Scientist: The target is a PUA domain-containing protein from Thermofilaceae.

Target sequence: MGEVLSAFELRALEAVILYQLGVEVRLEGASLNVRGVRSRRTSRLKQILLDGKPVITIRANDGFVVPKRDGWEFLARHSDDKRLPCVIVPGDVARFVAEGRTLFSKHVIKAEGEIYPGDEICIKSDNGEIVGSGKALLPGWEMGRIKRGKAVRTR

Starting minibinder: MSPEITVTSQLTYEYTADGERYERVTVQVPVEGAETAEERVEAVLALDPDALLAIFGVENVAEVDTPVAIPNGDNVVVAARVRLRDDRRR

Co-folded model of the target and the binder:
């Protein structure tokens, strides 16, 4: 399902991902099956599929991306180390994050990449496994240092 | 012409080792006369730097990073990070 994207659309998506997430990816290629789902009314690109699986949602209000877990895993495989905006948590906390519970600042071990409030970020267990994602509520350098308050509104 | 600009901006102050202040700016701009998303994006990217900064509406800009232009319906979303001047300089 989904439609083939034009070269322009793939380059625009690559540019958004680089600007927003700091990850340089190439989406054009014979080995990748990248497709898009569009709004019937406006033809706006709503969702990106990789091998038929939804990996990225496109926000209607600004065109920025919201990766799903498989999207974050794809980006991680194609990123330079530590540029991907990620928050690292202990394994017991990772379990709660996987259940969709809000991540509090006191539970953050560290933040990787550049993270500002409002950014979409991934959440990793201390064993390197991506366990969730969400919207940052603090800048990355404050997470774990500020003992009260929420760090990430999980998706 | 009476353009309606929907502006979404995020003021971010970051202290680094060099002490520089930054702001990330996001705006939406209509592009009249362009028929395709590609034409609209190209038109926005062809704006001279002063016109682009005026659209952002940010004051005291020392430097602007390369903007991204994102197709969004009949509009283009334009986003960039800007470095702000330290107003303590005279």
């Amino acid at each position: 399902m989904g439609e083939v994207l034009s070269a322009f659309e793939l380059r625009a998506l690559e540019a958004v991902i680089l600007y927003q997430l700091g990850v340089e990816v190439r989406l054009e290629g014979a080995s990748l099956n990248v497709r898009g789902v569009r709004s019937r009314r406006t033809s706006r690109l709503k969702q990106i599929l990789l091998d038929g699986k939804p990996v990225i949602t496109i926000r209607a209000n600004d065109g920025f991306v919201v990766p799903k877990r498989d999207g974050w895993e794809f980006l991680a495989r194609h990123s330079d180390d530590k540029r991907l905006p990620c928050v690292i948590v202990p394994g017991d906390v990772a379990r709660f994050v996987a259940e969709g519970r809000t991540l509090f600042s006191k539970h953050v071990i560290k933040a990787e990449g550049e993270i500002y409030p409002g950014d979409e970020i991934c959440i990793k267990s201390d064993n390197g496994e991506i366990v969730g994602s969400g919207k940052a509520l603090l800048p990355g350098w404050e997470m774990g240092r500020i003992k009260r308050g929420k760090a990430v509104r999980t998706r | 012409m009476s353009p309606e600009i929907t502006v979404t901006s995020q003021l971010t102050y970051e202290y680094t080792a060099d002490g520089e202040r930054y702001e990330r700016v996001t705006v939406q701009v209509p592009v009249e006369g362009a028929e395709t998303a590609e034409e609209r994006v190209e038109a926005v990217l062809a704006l001279d730097p002063d016109a682009l900064l005026a659209i952002f509406g940010v004051e005291n800009v020392a430097e602007v990073d390369t903007p991204v232009a994102i197709p969004n319906g009949d509009n283009v979303v334009v986003a960039a990070r800007v470095r702000l001047r330290d107003d303590r300089r005279r």

All structures and outcomes here are computational predictions, not measurements.

Do Tyr13Phe and Val68Leu in the binder strengthen, weaken or preserve binding?

Colleague: They weaken it greatly, by this estimate. In strand 1, Tyr13 grazes the target's Trp141, whereas Phe13, lacking the hydroxyl, rests against Pro117. In strand 4, leucine meets the same target residues as valine: Ala15, Val16 and Tyr19. These contacts don't explain the drop, and the starting design remains the current lead.

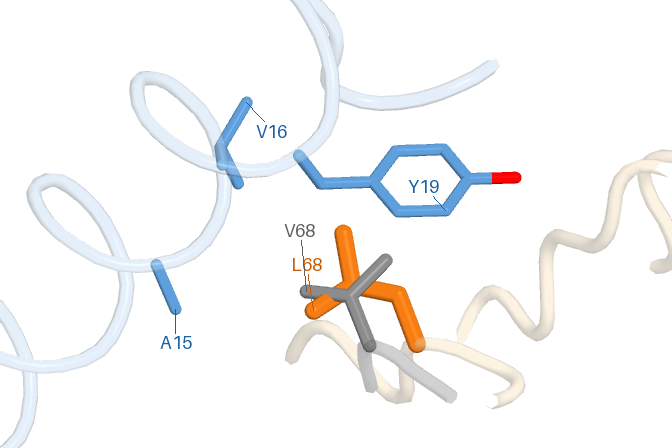
Val68Leu beside the target's Ala15, Val16 and Tyr19, with the old side chain gray, the new one orange and target residues blue. These views use one predicted model apiece and draw its polar contacts as dashes; only those that persist from model to model count as bonds in the text.

Scientist: How does Val77Thr alter the interaction?

Colleague: The predicted interaction is enhanced. Valine, in strand 5, simply leans on the target's Asp62. Threonine keeps that contact, touches Phe64 and hydrogen-bonds to the Asp62 backbone. It probably helps by adding a hydroxyl without changing the shape much. This becomes the current lead.

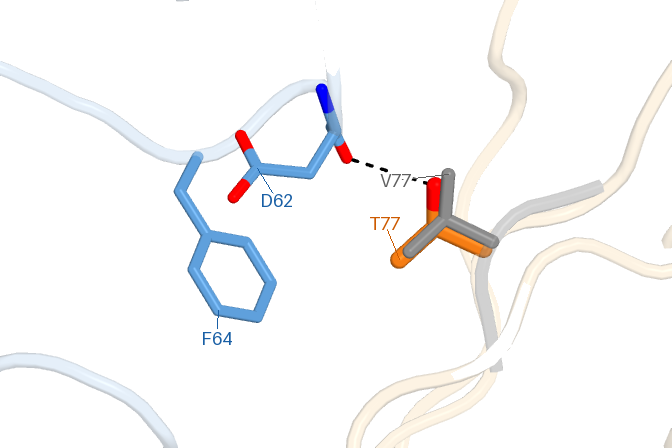
Val77Thr with the target's Asp62 and Phe64.

Scientist: Is the variant with Ala37Glu, Glu38Val, Ile70Phe and Ala79Leu an improvement?

Colleague: No, it's a large step backward, with no reliable complex predicted. In helix 1, Ala37 skims the target's Phe8, and Glu38 forms a salt bridge with Arg11 that valine cannot make. Ile70, in strand 4, fits against the target's Ala12, Val16, Gly63 and Phe64, while Ala79, in strand 5, meets Tyr19. Bulkier replacements might crowd those spots, but no single substitution can be blamed.

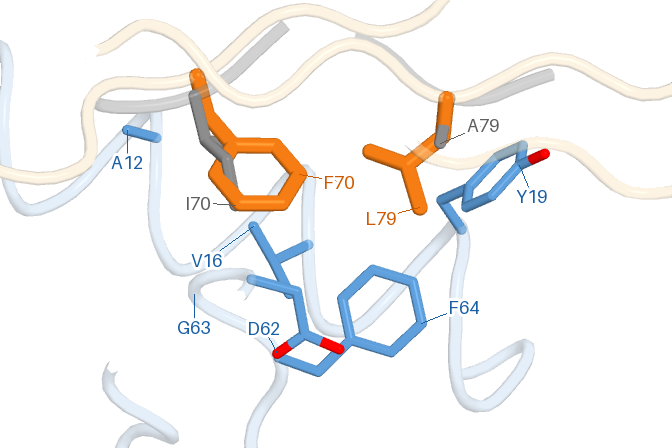
Ile70Phe and Ala79Leu with the target's Ala12, Val16, Tyr19, Gly63 and Phe64.

Scientist: Are Thr12Ser, Gln28Val, Glu38Asp and Ala80Leu bad news for binding?

Colleague: Yes, predicted binding suffers badly, and no trustworthy arrangement emerges. In the current lead, Thr12 in strand 1 has no lasting contact, Gln28 in strand 2 brushes the target's Asn61 and Asp62, and the Ala80 backbone in strand 5 bonds to Tyr19. Aspartate at 38 keeps the charge but may be too short to reach the target's Arg11, one possible cause among several.

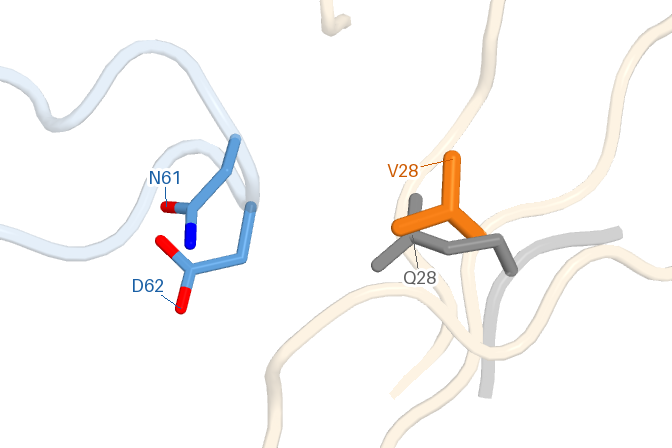
Gln28Val near the target's Asn61 and Asp62.

Scientist: Can a variant with Gln10Glu, Gln28Arg, Val68Leu and Arg81Ile out-bind the current lead?

Colleague: No, it falls short in the prediction. Leu68 adds the target's Val16 and Phe64 to the contacts valine makes here, but Ile81, in strand 5, loses arginine's light touch on Tyr19 and Glu114. Arg28 only grazes the target's Asn61, and position 10 in strand 1 stays unengaged. The contacts reveal no clear culprit.

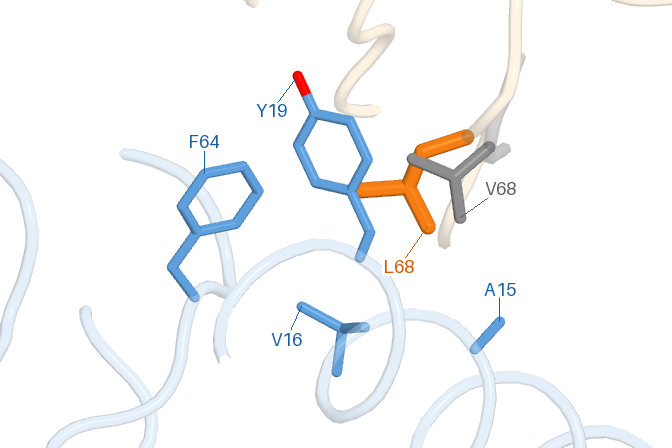
Val68Leu with the target's Ala15, Val16, Tyr19 and Phe64.

Scientist: What is your best estimate for Arg24Met with Ala37Thr?

Colleague: Much weaker binding, by this estimate, with no dependable docking. Arg24, in strand 2, lies against the target's Tyr116 and forms a salt bridge with Asp119. Uncharged methionine cannot keep that bridge, which seems a likelier cause than the change at Ala37, on the fringe of the target's Phe8. The two aren't separated, though.

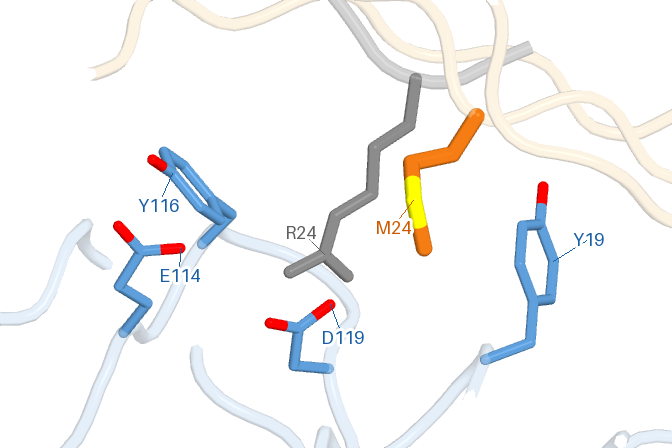
Arg24Met with the target's Tyr19, Glu114, Tyr116 and Asp119.

Scientist: How do Val41Ala, Ile70Met, Pro71Asp and Arg81Glu affect the interaction?

Colleague: It is sharply diminished in the model, which finds no convincing complex. Val41 in helix 1 and Pro71 in strand 4 both contact the target's Phe8, and Pro71 shares Ala12 with Ile70. Shrinking one side chain, making another flexible and charging a third plausibly disrupts this hydrophobic cluster. Glu81 could also repel the target's Glu114.

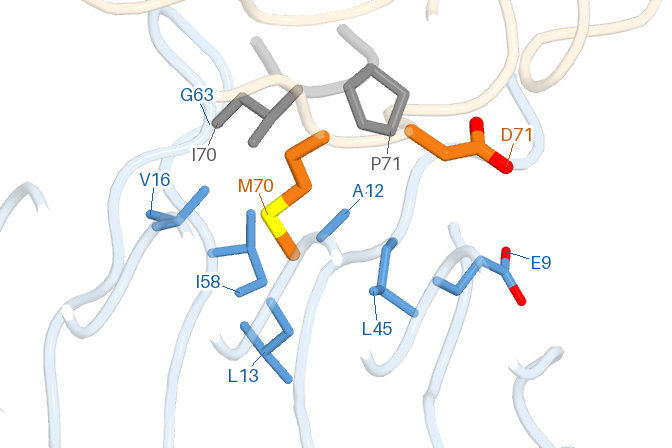
Ile70Met and Pro71Asp with the target's Ala12, Val16 and Gly63.

Scientist: Is Pro30Ala with Val68Leu an improvement?

Colleague: Yes, a predicted improvement, and both join the current lead. The longer leucine extends valine's contacts with the target's Ala15 and Tyr19 to Val16 and Phe64, apparently covering more hydrophobic surface. Position 30, in strand 2, has no lasting contact either way, but could influence the fold. Leu68 also appears in two earlier losing variants, so its companions matter and it can't take sole credit.

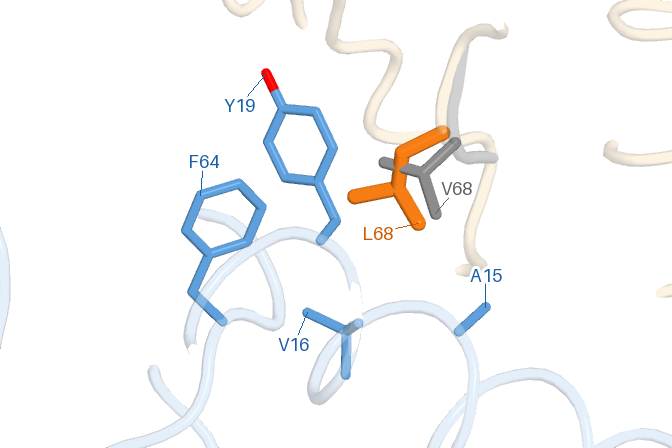
Val68Leu against the target's Ala15, Val16, Tyr19 and Phe64.

Scientist: Is Ile70Leu bad news?

Colleague: Yes, predicted binding suffers heavily. Leucine keeps the target's Val16 and Phe64 but loses Ala12 and Gly63. It is as large as isoleucine and similarly hydrophobic, but branches farther from the backbone, which suggests this site selects for shape.

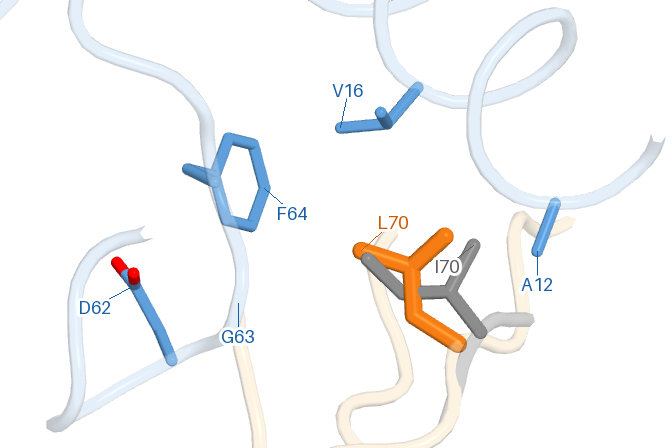
Ile70Leu with the target's Ala12, Val16, Gly63 and Phe64.

Scientist: Can Thr77Leu out-bind the current lead?

Colleague: No, it is predicted to fall far short, without a credible bound structure. Leucine has no hydroxyl to offer the target's Asp62 backbone. Neither does the starting valine, which still docks, so leucine's extra bulk beside Asp62 and Phe64 probably matters too.

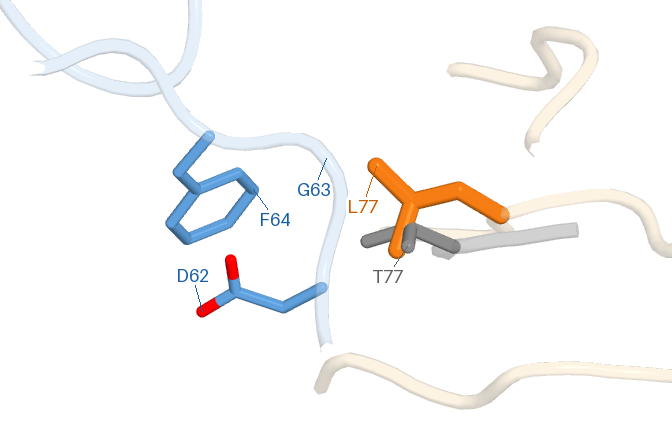
Thr77Leu with the target's Asp62, Gly63 and Phe64.

Scientist: Do Tyr13Gln, Ala17Lys, Glu32Arg and Ile55Leu strengthen, weaken or preserve binding?

Colleague: They strengthen it, by this estimate, and all four enter the current lead. Tyr13 rests against the target's Tyr116 and Pro117, whereas glutamine hydrogen-bonds to the Pro117 backbone. Farther along strand 1, lysine reaches the target's Glu114 for a salt bridge where alanine had no regular partner. The binder's Arg24 and Arg81 also gain hydrogen bonds, to the backbones of Pro117 and Tyr19 respectively. Positions 32, in strand 2, and 55, in helix 2, stay unengaged. The polar network likely explains the gain, though no substitution is isolated.

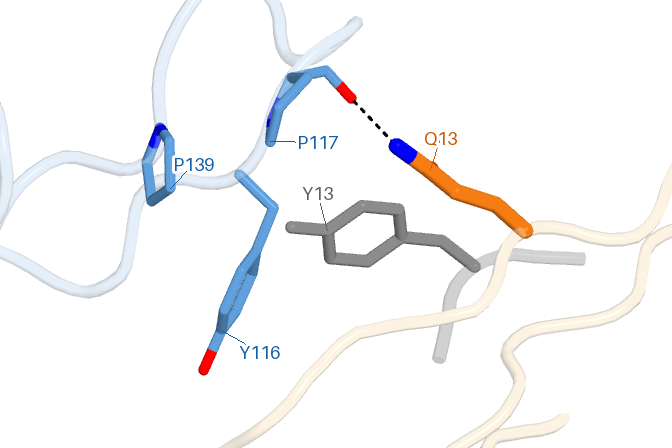
Tyr13Gln with the target's Tyr116, Pro117 and Pro139.

Scientist: What does Ala80Arg do to the interaction?

Colleague: The modelled interaction is diminished. Position 80 bonds to the target's Tyr19 through its backbone in both cases, so the long side chain adds no contact. The binder's Lys17 also fits less closely against Glu114, suggesting an indirect cost.

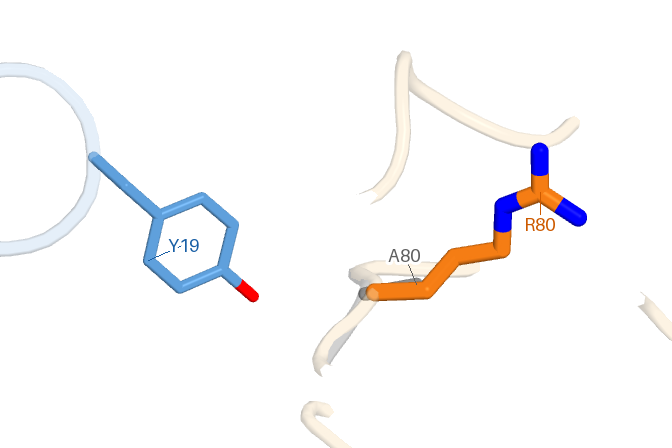
Ala80Arg beside the target's Tyr19.

Scientist: Is the variant with Tyr15Gln, Glu38Asn, Thr66Ile and Arg81Glu an improvement?

Colleague: No, it's a big predicted setback. Neutral Asn38 still touches the target's Phe8 but loses the Arg11 salt bridge. Glu81 stays against Tyr19 without arginine's hydrogen bond. Gln15, in strand 1, keeps the target's Tyr116 contact, while Ile66, in a loop, loses a faint one with Tyr19. The binder's Lys17 salt bridge and Arg24 hydrogen bond also vanish, so the damage may be cumulative.

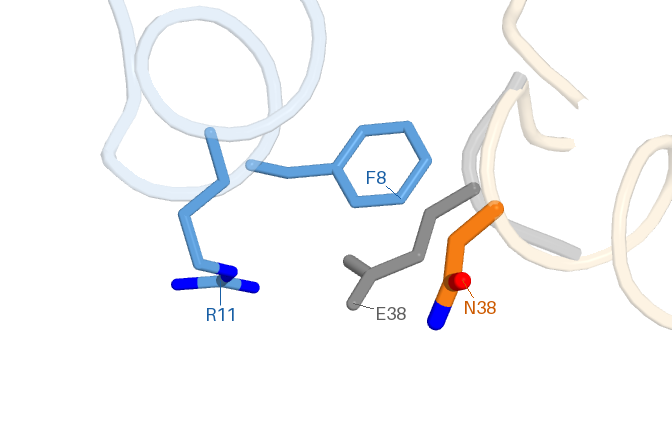
Glu38Asn with the target's Phe8 and Arg11.

Scientist: Are Lys17Ala and Thr77Val bad news?

Colleague: Yes, predicted binding suffers. Both restore starting residues, removing the salt bridge to the target's Glu114 and the hydrogen bond to Asp62. The binder's Arg81 takes over Glu114, but it and Arg24 lose their hydrogen bonds to the target's backbone. The replacement bridge apparently doesn't compensate.

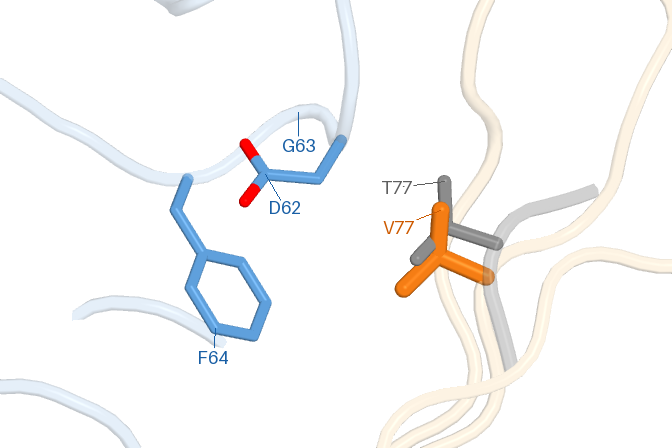
Thr77Val with the target's Asp62, Gly63 and Phe64.

Scientist: Can Asn72His with Ala79Lys out-bind the current lead?

Colleague: No, it falls far short in the prediction. Asn72, in strand 4, hydrogen-bonds to the backbones of the target's Ala60 and Asn61. Histidine keeps only the Ala60 bond, while touching Arg44 and Gly63 as well. Lys79 adds the target's Phe64 to its Tyr19 contact, but neighbouring Ala80 loses its bond to Tyr19. The larger side chains seem to gain surface at the expense of hydrogen bonds.

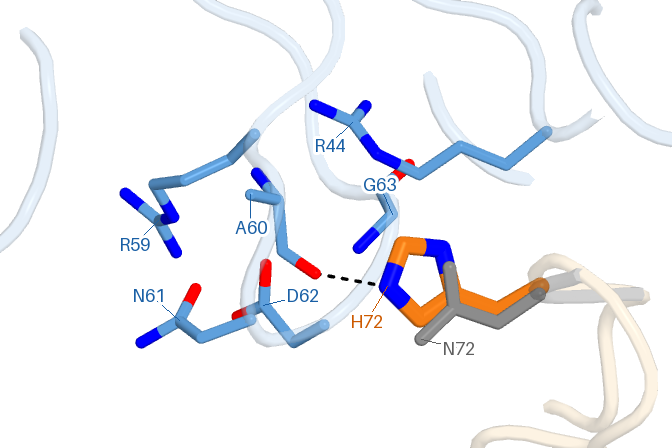
Asn72His with the target's Arg44, Ala60, Asn61, Asp62 and Gly63.

Scientist: Which design is best overall?

Colleague: The one carrying Tyr13Gln, Ala17Lys, Pro30Ala, Glu32Arg, Ile55Leu, Val68Leu and Val77Thr. It is predicted to bind far better than the start, with a confidently modelled interface.

Final sequence: MSPEITVTSQLTQEYTKDGERYERVTVQVAVRGAETAEERVEAVLALDPDALLALFGVENVAEVDTPLAIPNGDNVTVAARVRLRDDRRR

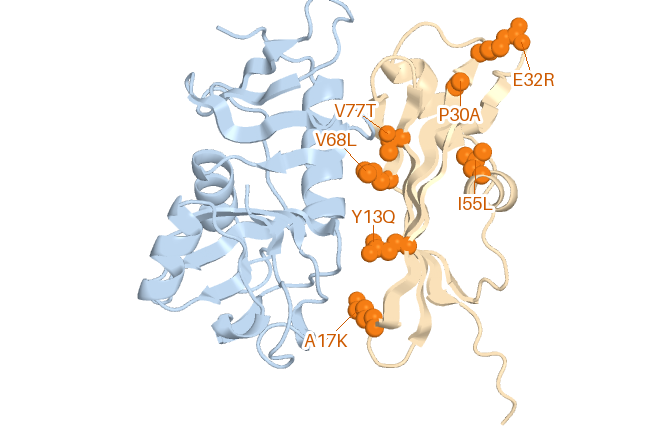
The final complex, with the target pale blue, the binder pale orange and side chains that differ from the start as orange spheres.

Scientist: What does this target want from a binder?

Colleague: The predictions favor closely fitted hydrophobic side chains over the target's Phe8, Ala12, Ala15, Val16, Tyr19 and Phe64, supplied by the binder's Val41, Leu68, Ile70, Pro71 and Ala79. They favor compact hydrogen-bonding residues, Asn72 and Thr77, along the target's Ala60 to Asp62 backbone, with Gln13 and Arg81 bonding to Pro117 and Tyr19. They also favor complementary charges: the binder's Lys17, Arg24 and Glu38 opposite the target's Glu114, Asp119 and Arg11.

Single substitutions give the clearest guidance: keep isoleucine at 70 and threonine at 77, avoid leucine at either, and avoid arginine at 80. Combined substitutions argue, less directly, against removing salt bridges or adding bulk at 72 and 79.